Side-chain recognition between a minibinder and a gamma-glutamylcyclotransferase family protein

The starting design was an 84-residue helical minibinder, set against a gamma-glutamylcyclotransferase family protein from Bacillaceae.

Target sequence: MNHHLVFVYGTLRKGEKYSYYLNKAECLDENCTIEGQLYDTGWGYPALVCESSEIPVKGELYRVTAEQLIELDKLEDYEENGTNNLYERITAKVETENGPQEAIVYVMISIKDHFKRIEGNDWMLRGN

Starting design: MSELERVFEVARRLVEKYRDEFSEEEVEEMFETLDELERVSRVSPLSRSQRRELRETLYELGGFEEGPDNPQRDFAEIYPIGHI

Predicted starting complex, target first:
């Protein structure tokens, strides 16, 4: 019985361009948060870094199968033991309507100078 | 011209424009990578490892060029990657 909880905060969220990747996954919470800082890469997707912030990062929590997690790893260009991953995959605490949950999150370890901080920490508010 | 051909064209221009930011060996390696990947892309879609190699090259160049000529944006539309 292999299932995983995944927190998404960008283009996989409901209503976003690539939300169809999660069509067959169970959405457990559409309005949950994680500690971090959200950036707009300028490349069509966000970057989340594990730094403190007064405003938490907004996202959604999904339950996925092991097979679905493999497909997400491919989408995020993540390889276990990889040396040049775009995102790293971590486990972090997500604050949900029903209390804290541990979930898988894809994060960037570092950012480029041209990335723009999303001050509201919500991908839907990029451009404010 | 295809969007992928434009990505290779812009990438080569960026390597030339910013070659002083890299060693001579790094510049040679970047051109060799772009040449090989473009040749493969003309006859078949790039494999996962080839897409990663192109992404890594574009990532190194992306720190030097902002705005509408940024090949990383076009790359992410052609090969959906980094969407989370």
């Amino acid at each position: 019985m292999n299932h995983h909880l995944v927190f998404v905060y960008g283009t996989l969220r409901k209503g976003e361009k690539y939300s169809y990747y999660l069509n067959k996954a169970e959405c457990l919470d559409e309005n949950c948060t994680i500690e971090g800082q959200l950036y707009d890469t300028g490349w069509g997707y966000p970057a989340l870094v594990c730094e403190s912030s007064e405003i938490p990062v907004k996202g959604e929590l999904y339950r996925v199968t092991a097979e679905q997690l493999i497909e997400l790893d491919k989408l995020e260009d993540y390889e276990e033991n990889g040396t040049n991953n775009l995102y790293e995959r971590i486990t972090a605490k997500v604050e949900t309507e029903n209390g804290p949950q541990e979930a898988i999150v894809y994060v960037m370890i570092s950012i480029k100078d041209h990335f723009k901080r999303i001050e509201g920490n919500d991908w839907m508010l990029r451009g404010n | 011209m295809s969007e992928l051909e434009r990505v290779f064209e812009v990438a080569r221009r960026l390597v030339e424009k910013y070659r002083d930011e890299f060693s001579e060996e790094e510049v040679e390696e970047m051109f060799e990578t772009l040449d090989e990947l473009e040749r493969v892309s003309r006859v078949s879609p790039l494999s996962r490892s080839q897409r990663r190699e192109l992404r890594e090259t574009l990532y190194e160049l992306g720190g030097f060029e902002e705005g509408p000529d940024n090949p990383q944006r076009d790359f992410a539309e052609i090969y959906p990657i980094g969407h989370i």

All structures and binding changes described here were predicted by computation, and none was observed experimentally.

The binder's third helix lay along an acidic target loop, where binder R52 and R55 formed salt bridges with target D77. Binder Y59, N70, Q72 and R73 gathered around target W43, while binder E77, in the fourth helix, paired with target K17. The binder's tail, P80 through I84, ran past target Y18 and ended in backbone hydrogen bonds with target Y9 and G10. This design served as the first lead, and each mutant was made from the current lead and compared with it.

Mutant 1. Checked in silico, Y59→V with I81→R looked like a large downgrade in binding. In the lead, Y59 of the third helix had rested against target W43 and K112, and I81 of the tail against target D77. The mutant could not be placed reliably on the target. Lost aromatic surface or a crowded tail may have been responsible, but the swaps were not separated.

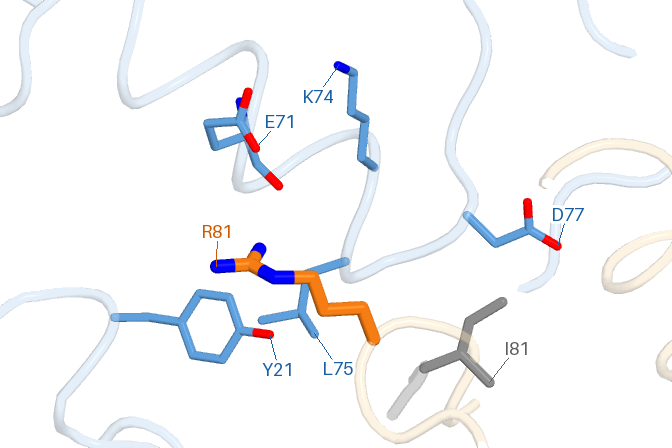
I81→R laid onto the lead's pose, with the old side chain gray, the new one orange, and target residues including K74, L75 and D77 blue. These views use one predicted model apiece and draw its polar contacts as dashes; only those that persist from model to model count as bonds in the text.

Mutant 2. One change was made to the binder, H83→P, and the predicted outcome for binding was a decline. This tail histidine had hydrogen-bonded to target T11 and nestled against target Y18 and Y45. No dependable complex emerged with proline, which cannot make that side-chain bond and may also have distorted the tail.

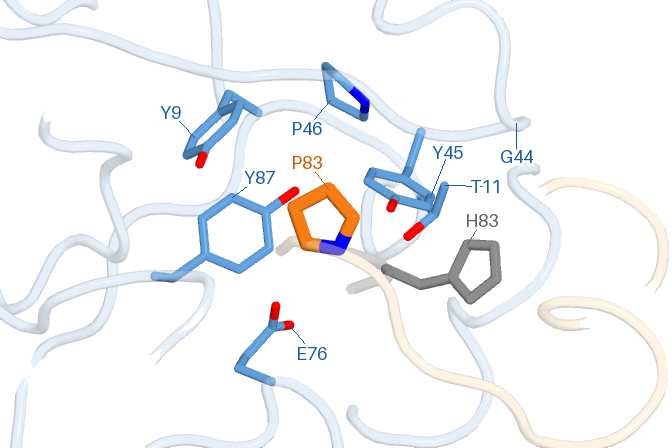
H83→P, shown with target residues including T11, Y45 and E76.

Mutant 3. As a variant of the current lead, Q72→D was predicted to be a far weaker binder. Q72, in the fourth helix, had lain against target W43. The mutant's position was uncertain, but a shorter, charged side chain would plausibly cover an indole ring less well.

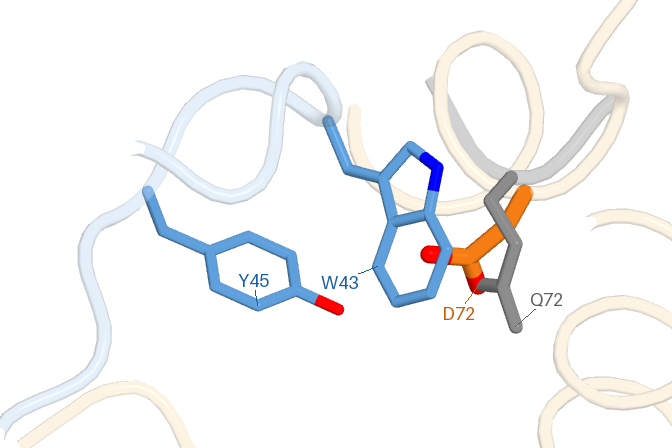
Q72→D laid onto the lead's pose, beside target W43 and Y45.

Mutant 4. In silico, R55→Y with I84→F appeared to be a severe downgrade. R55 had paired with target D77 and bonded to the backbone of target N84, while I84 had sat among target Y9, E76, Y87 and Y106. No trustworthy arrangement was found. Removing the charge and enlarging the terminal residue could each have contributed.

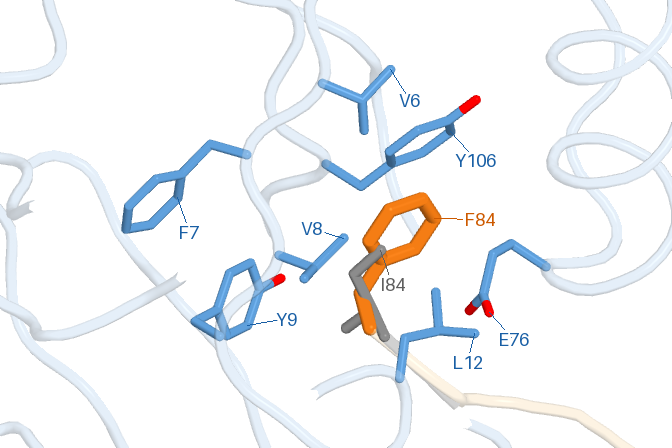
I84→F, shown with target residues including V8, Y9 and Y106.

Mutant 5. The binder received the swap R52→D, and computed binding declined steeply. The arginine had formed a salt bridge with target D77, leaned on target E79 and hydrogen-bonded to target N85. The new contacts could not be established, but aspartate probably brought repulsion to a loop already rich in negative charge.

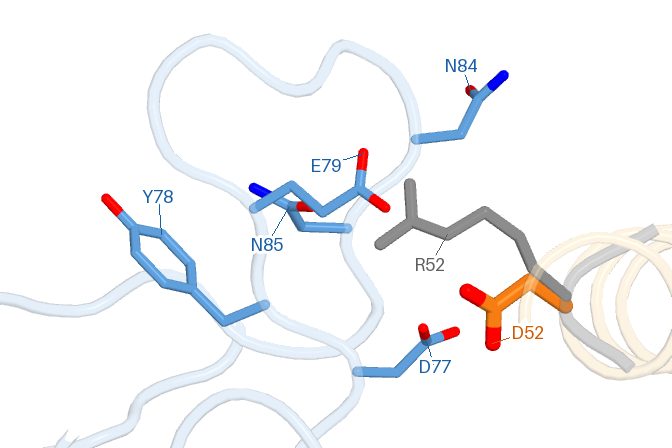
R52→D laid onto the lead's pose, near target D77, E79 and N85.

Mutant 6. Relative to the current lead, G82→L was predicted to bind much more weakly. The tail glycine had used its backbone to bond with the backbone of target L75 and with target Y87. Such a close approach may leave no room for a side chain, although the mutant gave no reliable structure to confirm this.

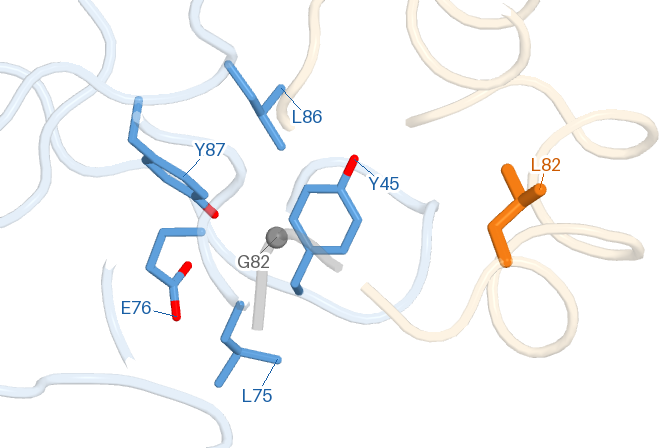
G82→L laid onto the lead's pose, near target L75, E76 and Y87.

Mutant 7. Checked by computation, I84→Y looked like a downgrade. The terminal isoleucine had occupied a tyrosine-lined pocket while its backbone bonded to target Y9, G10 and T11. The mutant's placement remained unsettled. A bulky ring probably fitted poorly, which would also agree with the phenylalanine in mutant 4.

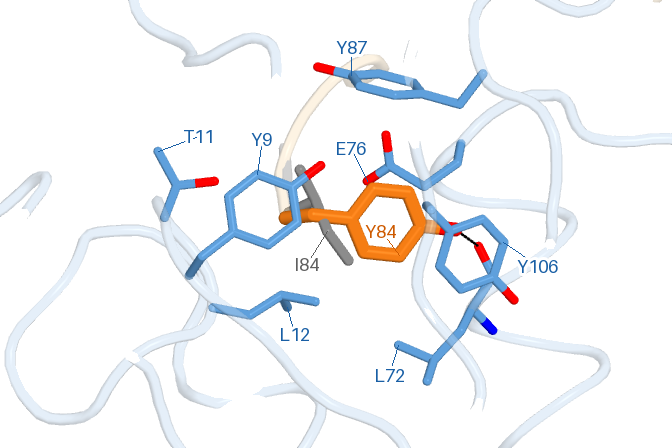
I84→Y, shown with target residues including Y9, Y87 and Y106.

Mutant 8. Two changes were made together, Q72→I and H83→K, and the predicted outcome was a sharp decline. They replaced the glutamine beside target W43 and the histidine ring beside target T11, Y18 and Y45. Neither branched isoleucine nor flexible, charged lysine reproduces the shape it replaced, but no credible complex resulted and the loss could not be apportioned.

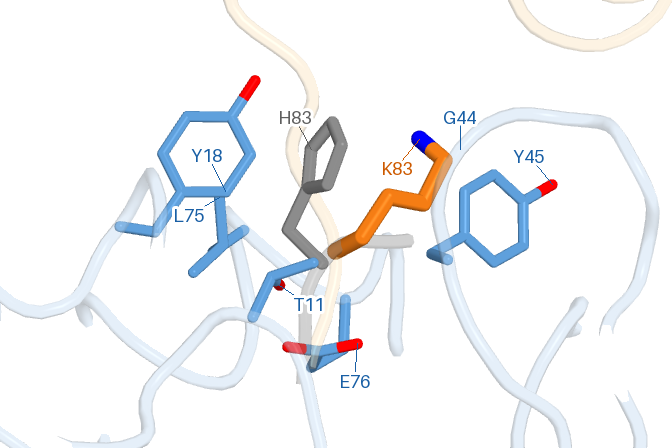
H83→K, shown with target residues including T11, Y18 and Y45.

Mutant 9. As a variant of the current lead, H83→E was modelled as a weaker binder, with no well-defined seat on the target. Glutamate can accept hydrogen bonds, but it offers no ring to target Y18 and Y45, and its charge may have been unwelcome near target E76.

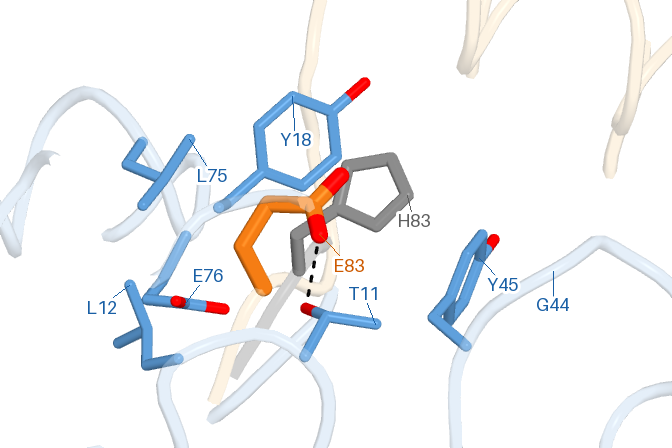
H83→E, shown with target residues including Y18, Y45 and E76.

Mutant 10. Examined in silico, H83→F looked like a step down. Phenylalanine kept a flat ring but lacked the nitrogen needed to bond with target T11, and its contacts could not be assigned. Together with the proline and glutamate mutants, this suggested that the site preferred histidine's combination of compact ring and polarity.

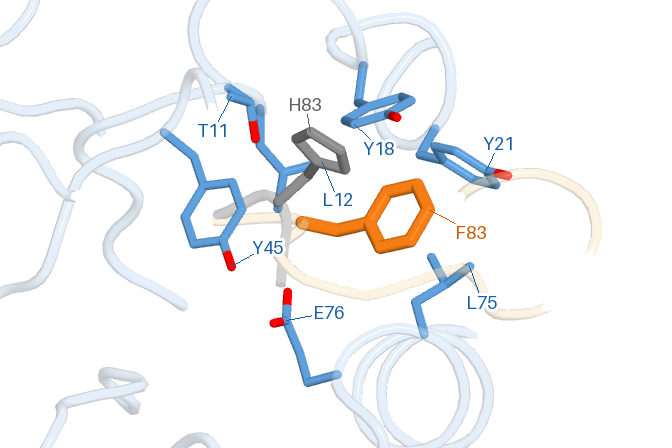
H83→F, shown with target residues including T11, Y18 and Y21.

Mutant 11. The swap E53→K was made in the third helix, and the predicted outcome for binding was an improvement. Neither residue kept a lasting contact with the target. Elsewhere, binder R52 gained hydrogen bonds to the backbone of target T83 and N84, and binder I84 met target P46. The benefit seemed indirect, perhaps arising from a more positive helix beside the acidic loop. This mutant became the current lead.

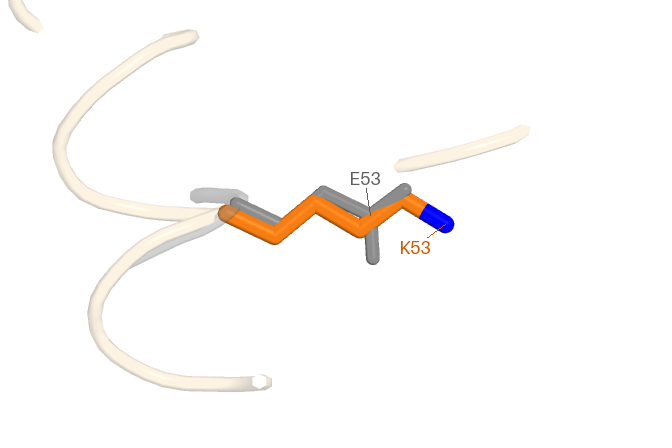
E53→K, with no target residue near enough to be drawn.

Mutant 12. Against the new lead, F64→H was predicted to be a far weaker binder. This loop position made no sustained target contact before or after, but binder Y59 lost touch with target L86. That hardly explained so large an effect; phenylalanine may have supported the binder's own fold.

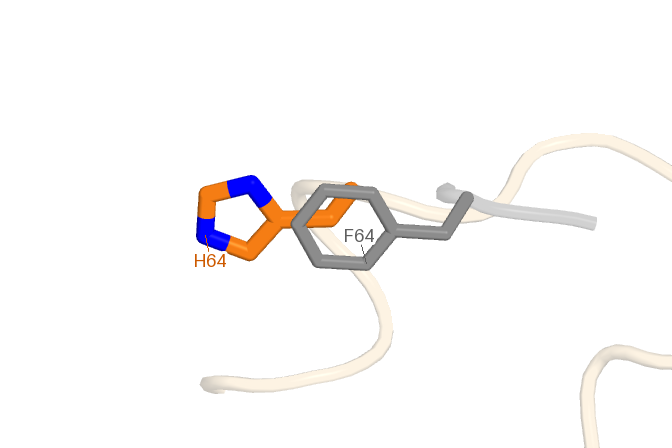
F64→H, with no target residue close enough to appear.

Mutant 13. Checked in silico, Y59→W with E65→Q looked like a large upgrade. Tryptophan retained tyrosine's contacts with target W43, L86 and K112 and also reached target M108 and F115, although binder R52 lost its bond to the backbone of target N84. Loop position 65 had no persistent target contact in either form. Broader hydrophobic coverage was the likelier cause, but neither swap was tested alone. Both joined K53 in the current lead.

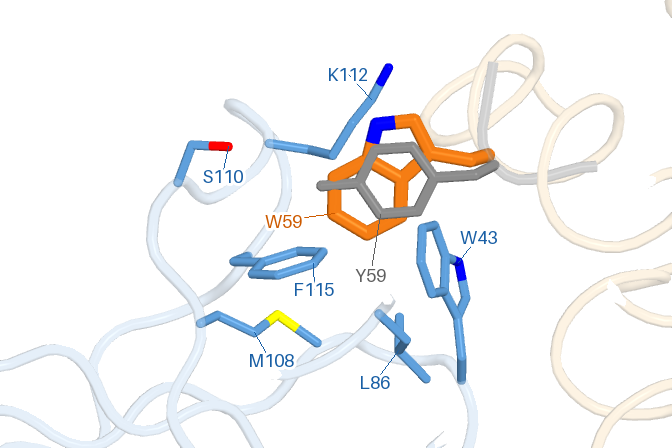
Y59→W, shown with target residues including W43, M108 and F115.

Mutant 14. One change was made, Q72→A, and predicted binding fell heavily. The mutant had no dependable placement. Alanine adds no charge and suits a helix, so this result, like that of aspartate, pointed to lost side-chain contact with target W43.

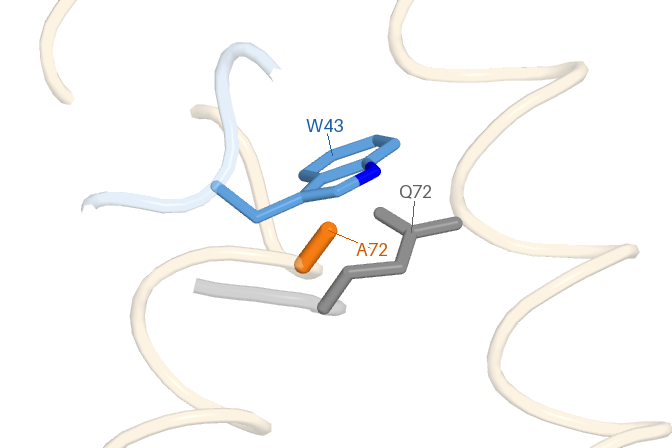
Q72→A, shown beside target W43.

Mutant 15. As a variant of the current lead, N70→L with H83→R was computed to bind far more weakly. In this lead, loop residue N70 had bonded to the backbone of target G42, and H83 to target T11. Leucine has no polar group and arginine may have been too long, but the complex was too uncertain to implicate either alone.

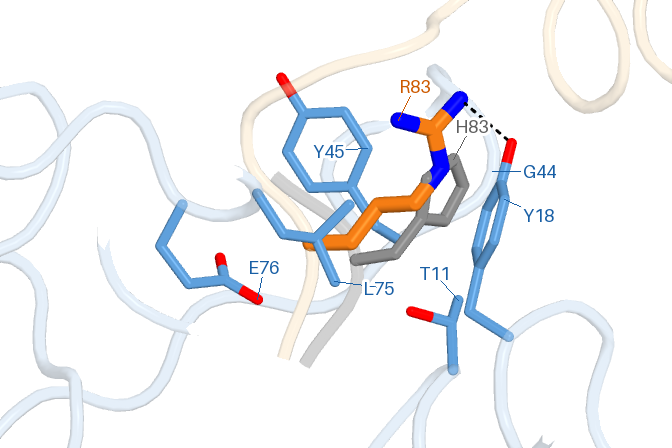
H83→R, shown with target residues including T11, Y18 and Y45.

Mutant 16. Assessed computationally, I84→V looked like an upgrade. Valine kept the backbone bonds to target Y9 and G10 and still rested against target Y9, P46, E76 and Y87. It gave up contact with target V8 and Y106 and the bond to target T11, while binder H83 gained contact with target L75. Given the aromatic mutants, a smaller residue plausibly let the tail settle more easily in a tight pocket. V84 was carried into the current lead.

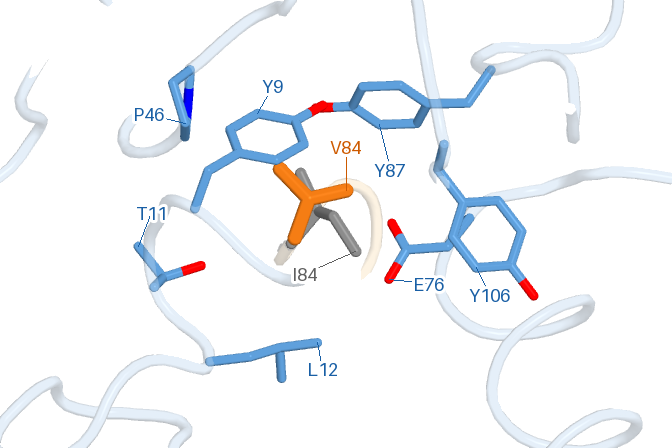
I84→V, shown with target residues including Y9, P46 and Y87.

Mutant 17. The change Q72→A was made again, now alongside V84, and the predicted outcome was a steep decline. Once more no reliable complex emerged. The altered tail apparently could not compensate for losing the glutamine beside target W43.

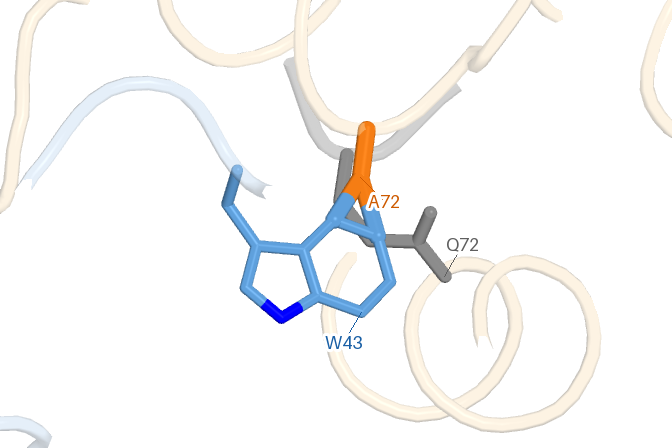
Q72→A, again drawn with target W43.

Mutant 18. Compared with the current lead, E60→Q with P80→E was predicted to be a weaker binder. Position 60, in the third helix, only grazed target K112 in either form. E80 stayed against target Y18 and added a hydrogen bond to target Y21, and binder E56 gained one to target N84, but binder H83 lost contact with target Y45. Losing proline's rigidity may have outweighed the new bonds, though the swaps were not isolated.

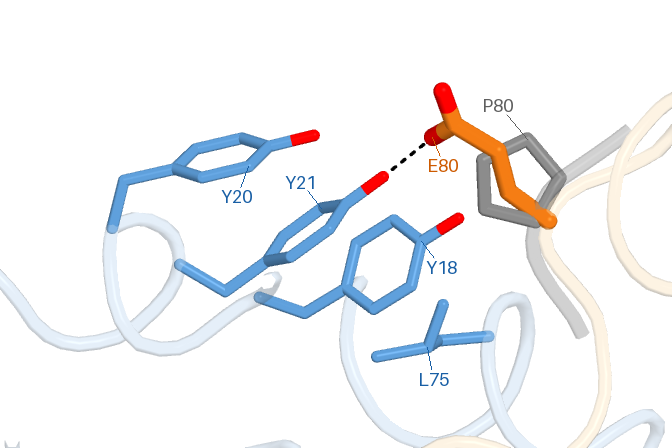
P80→E, shown with target residues Y18, Y20, Y21 and L75.

The best design overall was mutant 16, which carried E53→K, Y59→W, E65→Q and I84→V and was predicted, with a well-defined interface, to bind far better than the start.

Final design: MSELERVFEVARRLVEKYRDEFSEEEVEEMFETLDELERVSRVSPLSRSQRRKLRETLWELGGFQEGPDNPQRDFAEIYPIGHV

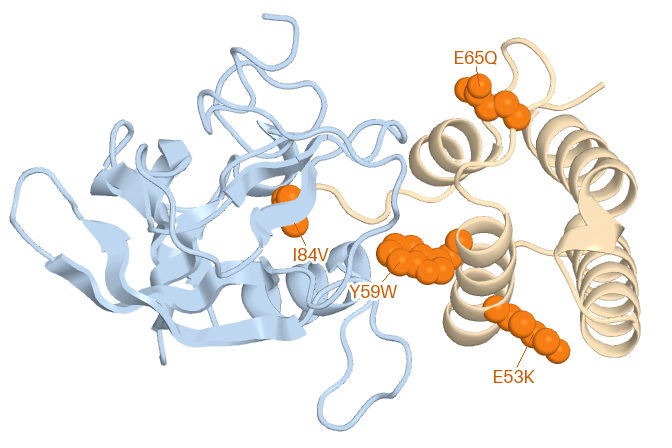
The whole final complex, with the target pale blue, the binder pale orange, and side chains that differ from the start as orange spheres.

At this target's acidic loop, the predictions favor a positive helix: arginines at binder positions 52 and 55 to meet target D77, with lysine nearby at 53. Around target W43 they favor glutamine at binder position 72, and tryptophan at 59, tested only alongside Q65, to extend toward target M108 and F115. In the binder's tail they favor glycine at 82 for a close backbone approach, histidine at 83 for both ring contact and hydrogen bonding, and a small branched residue, valine, at 84.

The predictions discourage aspartate at binder position 52, shortening Q72, bulk at 82 or 84, and replacing H83. They also support keeping F64, despite its lack of steady target contact, and more tentatively P80. Added hydrogen bonds did not guarantee better predicted binding, and the fit of the tail appeared to matter more.